Mutating a minibinder against a DUF2507 domain-containing protein

A lone tryptophan sits on a helix of the target, a DUF2507 domain-containing protein from Limosilactobacillus. The binder had 63 residues, and each mutant was compared with the parent sequence, meaning the best design up to that point. All structures and changes in binding were computed, and none was checked by experiment.

Target: MSQESYNRFINSKRGLASSTLRDVLLPALLGKETNGISYWIGKDIARQYPVASVDELITLTKQLGFGDLSLRKTGRNQKLYRLGGPVVNERLAIDHEKVSFDLEAGFLAMETEFRVGAAAEADIVDRRRSSIDIVVQHDPADADDSQAEIARFIHLQGDEPTSEKKSKKKLGKKKE

Starting binder: SAAEYAELVRILRVALRGIGDPEVNRFLDENADATPDEFIEALIPFYHEKAAREGPFRNRRLQ

A model of the two together, with the target as the first chain:
Amino acid sequence: MSQESYNRFINSKRGLASSTLRDVLLPALLGKETNGISYWIGKDIARQYPVASVDELITLTKQLGFGDLSLRKTGRNQKLYRLGGPVVNERLAIDHEKVSFDLEAGFLAMETEFRVGAAAEADIVDRRRSSIDIVVQHDPADADDSQAEIARFIHLQGDEPTSEKKSKKKLGKKKE
Amino acid sequence: SAAEYAELVRILRVALRGIGDPEVNRFLDENADATPDEFIEALIPFYHEKAAREGPFRNRRLQ
Repeated sequence: MSQESYNRFINSKRGLASSTLRDVLLPALLGKETNGISYWIGKDIARQYPVASVDELITLTKQLGFGDLSLRKTGRNQKLYRLGGPVVNERLAIDHEKVSFDLEAGFLAMETEFRVGAAAEADIVDRRRSSIDIVVQHDPADADDSQAEIARFIHLQGDEPTSEKKSKKKLGKKKE
Repeated sequence: SAAEYAELVRILRVALRGIGDPEVNRFLDENADATPDEFIEALIPFYHEKAAREGPFRNRRLQ
């Protein structure tokens, strides 16, 4: 780990530990396995915090520190998300072409699976100057028949319409 | 440095426990006395095995 990397992370809006974990520690510790393990870690995170709606997903994504998520397009069996904001800006600044978003992809795929009741996958499809696009697809063969809820949905604090306010709810710890 | 590496592994242990997955917590407990290098060497196959059990989703996630 270089002094230059440390200086960049110590001034991060997310703080040293969080930036160090994602962009220095995981690659340094896991090497070539980083992307694959990160994708599964993202799925594990989603299993602990299942949410039932896109609005809750946007809120949860920000609460977990992954970035500012927005839904750009909805197709029959897919959704196109954009992940941006200061967190994503700082991560892209480290190495725009190589910094990984596999953890966020796994997270979004698993949350989509809970919501639609069908197997889902996610891929990063575009890296922009200050954001990335992630497409989440689900299996059309399963979408009509998959009504099973795998996990109970949690309730988020501050899941008011759009994440621009959260002060009124001030209670409501979610439950599993 | 070796001290910095050990601290990063400690942070990783904390983050993994924060996920709340019982299987991951058991792995952490079983490896509580591992050195930093031993922990990373154990973690990699642990997650590969966990991924294999959980997952027809590996490549397309929709095999």

The first mutation was Leu8→Phe, in the binder's first helix. The starting design had no reliable docked position, so the leucine had no known partners. In simulations, the mutant was predicted to bind less favorably, and it was dropped. It too lacked a settled placement, leaving no contacts to explain the result.

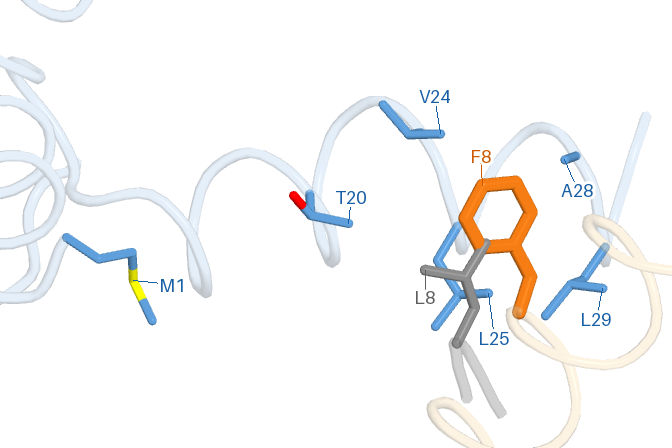
Leu8→Phe near target Leu25 and Leu29, with the old side chain gray, the new one orange and target residues blue. The close-ups each come from a single predicted structure, whose polar contacts are dashed; some don't hold up in repeat predictions, and the text doesn't count them.

Glu54→Tyr and Arg60→Trp replaced two charged loop residues, likewise without known partners. This mutant was predicted to bind less avidly and was set aside. The aromatic rings brought no dependable docking.

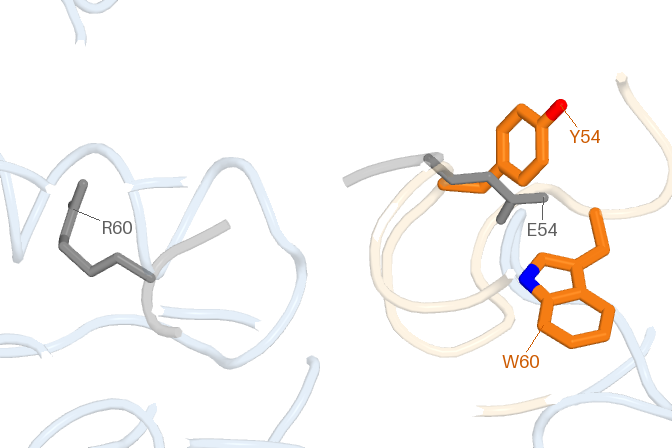
Glu54→Tyr and Arg60→Trp, with the old binder overlaid on the new pose and no target residue near enough to draw.

Lys50→Arg changed a third-helix residue whose partners were also undefined. Predicted binding was far tighter, and the mutant became the parent sequence. The complex was now well defined, with Arg50 forming a salt bridge to target Asp44 despite the nearby positive charge of target Arg47. Arginine's broad guanidinium group probably engaged the carboxylate better than lysine's amine could.

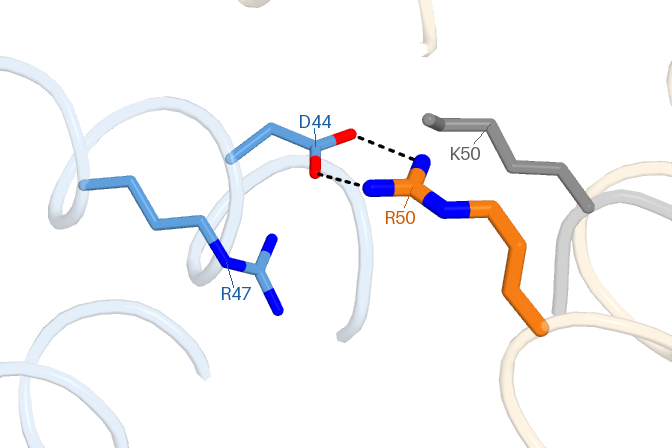
Lys50→Arg with target Asp44 and Arg47.

Val14→Tyr enlarged a first-helix residue that rested on target Ile10. The mutation was expected to leave the binder about as able to bind, and was not kept. Tyrosine found no lasting partner, suggesting that the Ile10 contact mattered little.

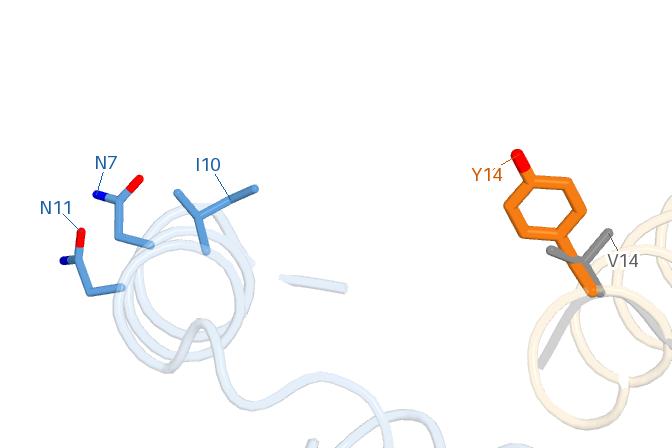
Val14→Tyr near target Asn7, Ile10 and Asn11.

Leu8→Val and Ala51→Gly shortened residues lying against target Leu25 and Leu29 and against target Trp40, respectively. The modelled complex was less favorable, and both were discarded. Val8 still reached both leucines, but Gly51 only grazed the tryptophan, and binder Val9 and Ile11 lost their leucine contacts. Thinner packing or lower helix propensity may have been responsible, through either mutation.

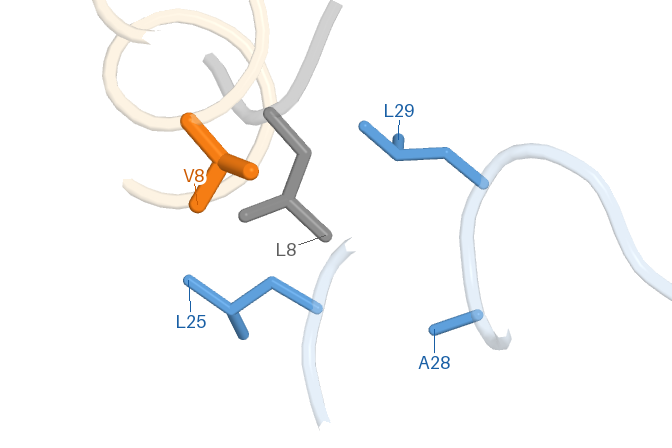
Leu8→Val with target Leu25, Ala28 and Leu29.

Ala15→Arg altered a first-helix contact with target Leu16. The mutant was predicted to bind less avidly than the parent sequence, which stayed. Arg15 still touched Leu16, while binder His48 lost target Glu33. A long, charged side chain plausibly suited this greasy spot poorly.

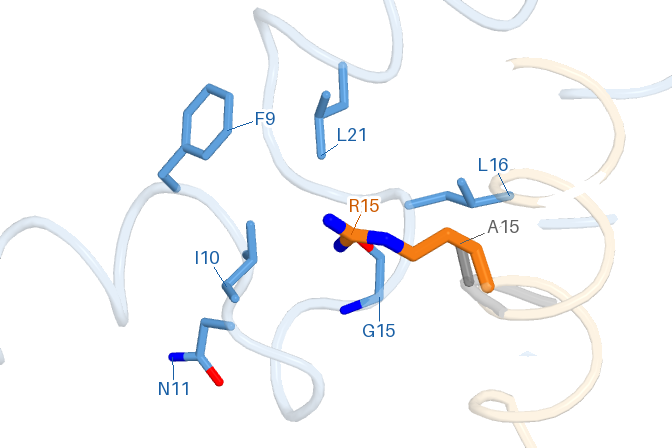
Ala15→Arg near target Ile10, Leu16 and Leu21.

Ala15→Pro came with Leu62→Ala, which trimmed a tail residue lying on target Gly36 and Trp40. Modelled binding was looser, so neither was retained. The binder shifted, Pro15 met target Leu16 and Leu21, and Ala62 had no stable contact. Either proline's strain on the helix or the lost tail packing could have accounted for this.

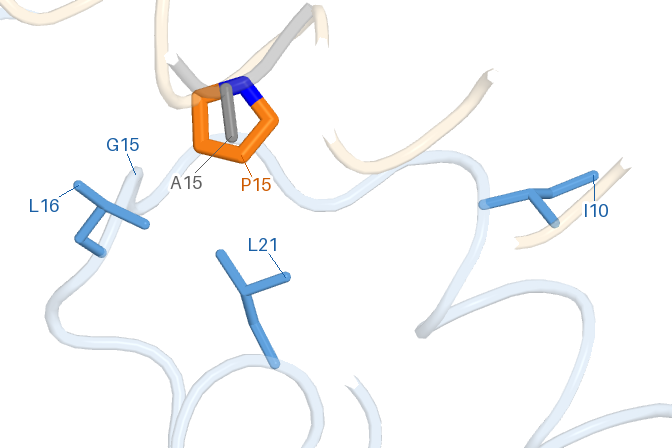
Ala15→Pro near target Leu16 and Leu21.

Gly20→Asn changed a loop residue that brushed target Gln48. It was expected to leave the binder less able to bind, and was rejected. Asn20 touched Gln48 just as lightly, and binder His48 lost target Glu33. Perhaps the turn needed glycine's backbone freedom.

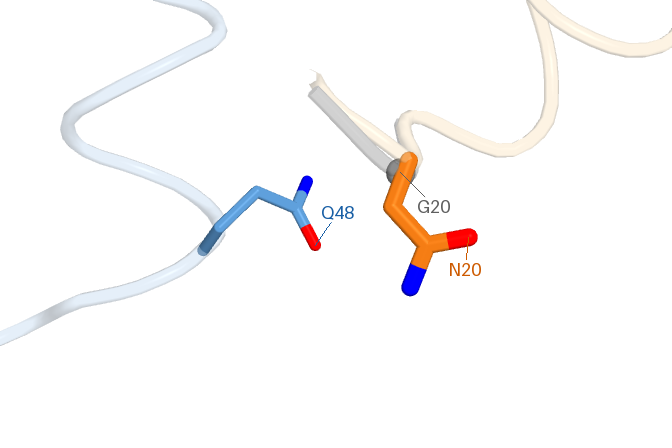
Gly20→Asn beside target Gln48.

Phe57→Arg was paired with Leu62→Pro. The loop phenylalanine had covered target residues 119 to 121 and 137 to 139, and the leucine target Gly36 and Trp40. In simulations, the mutant was predicted to bind about as favorably, and the parent sequence stood. The binder shifted, with Arg57 bridging to target Glu113 and Pro62 resting on target Gln137. Gains and losses apparently balanced.

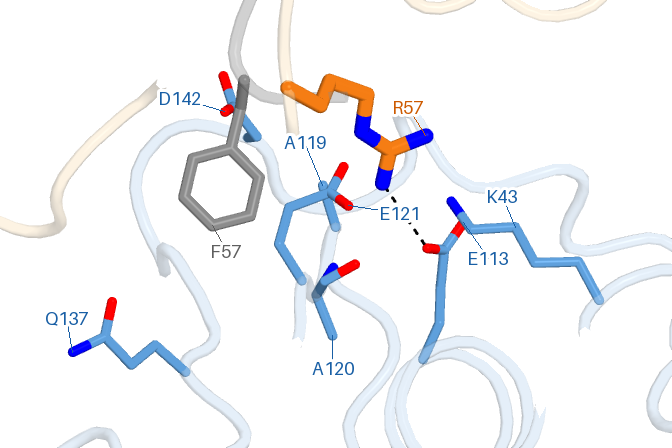
Phe57→Arg near target Glu113, Ala119 and Glu121.

Phe57→Asn put a small polar residue on that same broad patch. The mutant was predicted to bind more avidly and became the parent sequence. Asn57 merely grazed target Glu121, while binder Glu54 gained a salt bridge to target Arg47. The loop may have settled differently, and the phenyl ring's extensive contact was evidently dispensable.

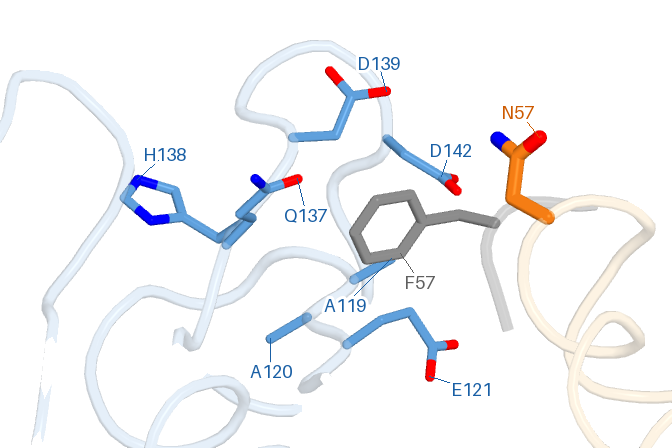
Phe57→Asn near target Glu121, Gln137 and Asp139.

Val24→Thr, in the second helix, accompanied Asn57→Trp. The old residues had only skimmed target Asp44 and Glu121, respectively. Computed binding was tighter, and both were carried forward. Trp57 lay on target Ala119, and Thr24 still touched Asp44 lightly, now offering a hydroxyl near the acid. Either could have helped, although position 57 clearly did not have to be small.

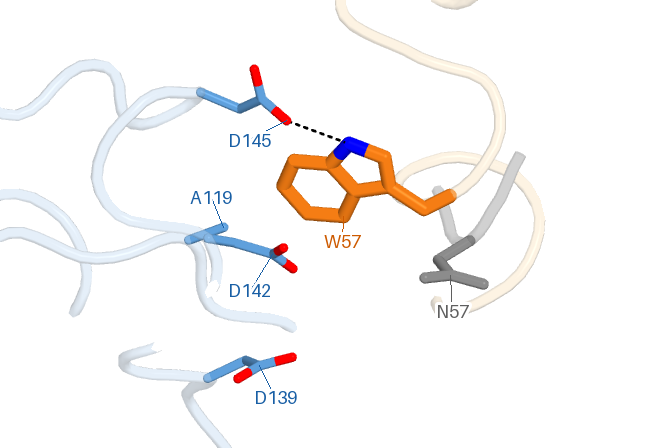
Asn57→Trp near target Ala119, Asp139 and Asp142.

Tyr47→Pro replaced a third-helix ring nestled against target Ile37, Trp40 and Ile41. The mutant was expected to be far less able to bind, and was discarded. It no longer docked reliably, probably because proline both removed a large hydrophobic contact and disrupted the helix bearing binder Arg50.

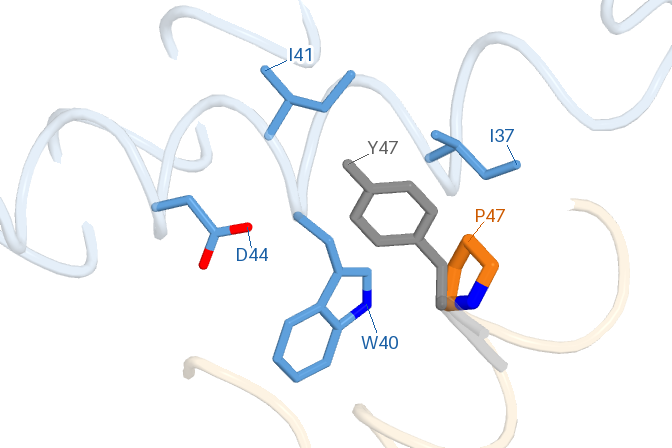
Tyr47→Pro overlaid on the earlier design's pose, with target Ile37, Trp40, Ile41 and Asp44.

Leu62→Val shortened the tail residue, which by then only brushed target Trp40. Computed binding was about as favorable, and leucine stayed. Val62 grazed target Gly36 instead, apparently trading one marginal contact for another.

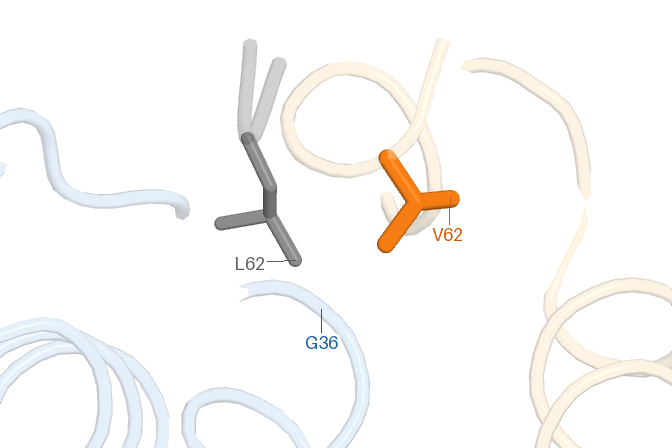
Leu62→Val near target Gly36, with the old binder overlaid on the new pose.

Tyr5→Trp enlarged a first-helix ring resting on target Leu29. The mutant was predicted to bind about as well as the parent sequence and was not adopted. Trp5 also reached target Ala28, but extra surface at this edge seemed to add little.

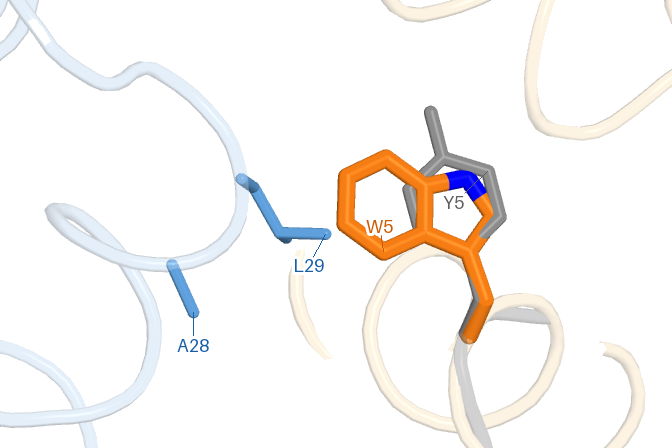
Tyr5→Trp with target Ala28 and Leu29.

Pro45→Ala came with Glu54→Leu. The third-helix proline had no steady partner, whereas the glutamate lay on target Trp40 and formed salt bridges with target Lys43 and Arg47. Predicted binding was tighter, and this became the parent sequence. Leu54 kept the tryptophan contact without the bridges, Ala45 remained clear of the target, and binder Arg58 gained target Ala119 and a salt bridge to Glu121. A steadier helix, greasier packing or the new bridge could each have contributed.

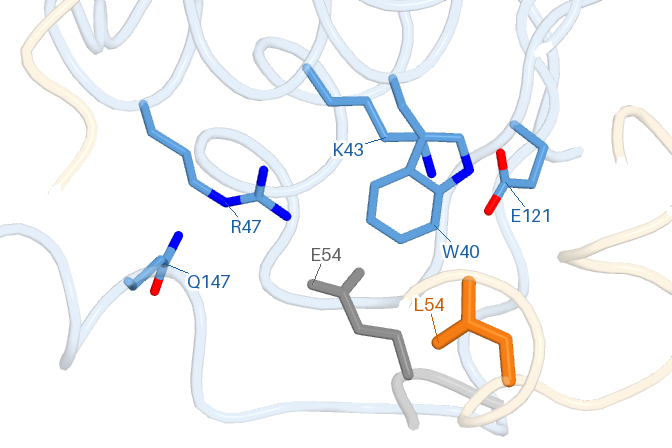
Glu54→Leu with target Trp40, Lys43 and Arg47.

Tyr5→Val and Arg50→Tyr replaced the ring on target Leu29 and the arginine that lay on target Trp40 and paired with Asp44. The modelled complex was far less favorable, and both were dropped. No dependable placement remained. Losing the arginine was the likelier cause, given its earlier effect, but valine may have contributed.

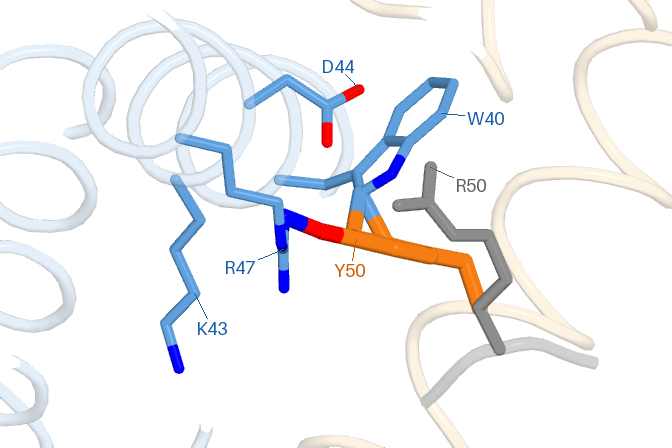
Arg50→Tyr with target Trp40, Lys43, Asp44 and Arg47.

Arg50→Asp and Arg58→Ser removed two arginines, one paired with target Asp44 and the other with target Glu113 and Glu121. The mutant was predicted to bind far less avidly and was rejected. Docking again became uncertain. Both sets of salt bridges were forfeited, and Asp50 would presumably have repelled Asp44, though the two effects could not be separated.

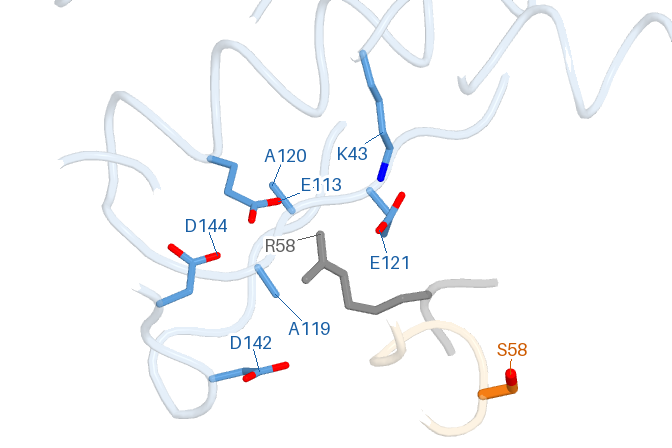
Arg58→Ser overlaid on the earlier design's pose, with target Glu113, Ala119 and Glu121.

Leu8→Lys and Leu54→Glu put charges where leucines had met target Leu25 and Leu29 and target Trp40, respectively. Modelled binding was about the same, so the parent sequence was retained. Both new residues kept those contacts, probably through their methylene groups, while binder Arg58 lost target Glu121. This cautioned against crediting Leu54 alone for the earlier gain.

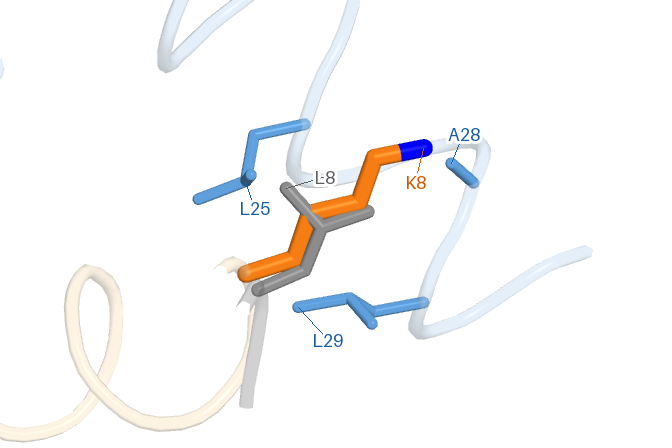
Leu8→Lys with target Leu25, Ala28 and Leu29.

The best design overall carried Val24→Thr, Pro45→Ala, Lys50→Arg, Glu54→Leu and Asn57→Trp, the last at a position that began as phenylalanine. It had a well-defined modelled interface and was predicted to bind far better than the start.

Final binder: SAAEYAELVRILRVALRGIGDPETNRFLDENADATPDEFIEALIAFYHERAARLGPWRNRRLQ

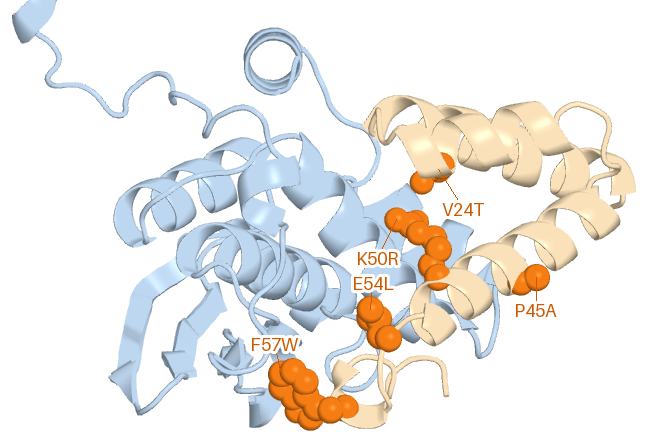
The final complex, with the target pale blue, the binder pale orange and side chains differing from the start as orange spheres.

Above all, the predictions favored arginine at binder position 50, lying on target Trp40 and paired with target Asp44, which also accepted a hydrogen bond from binder Thr24. They favored Tyr47 in an unbroken third helix against target Ile37, Trp40 and Ile41, with Ala51 alongside. On the first helix, binder positions 5, 8, 9, 11 and 12 needed to offer nonpolar surface to target Leu25 and Leu29, though lysine's long stem could serve at 8. In the tail, Arg58 met target Glu113 and Glu121, while Arg60 and Arg61 met target Asp123. Binder positions 14, 54, 57 and 62 were more forgiving.

The predictions argued against proline in the contacting helices, arginine at binder position 15, asparagine in place of binder Gly20 and, most strongly, mutants that gave up Arg50 or Tyr47.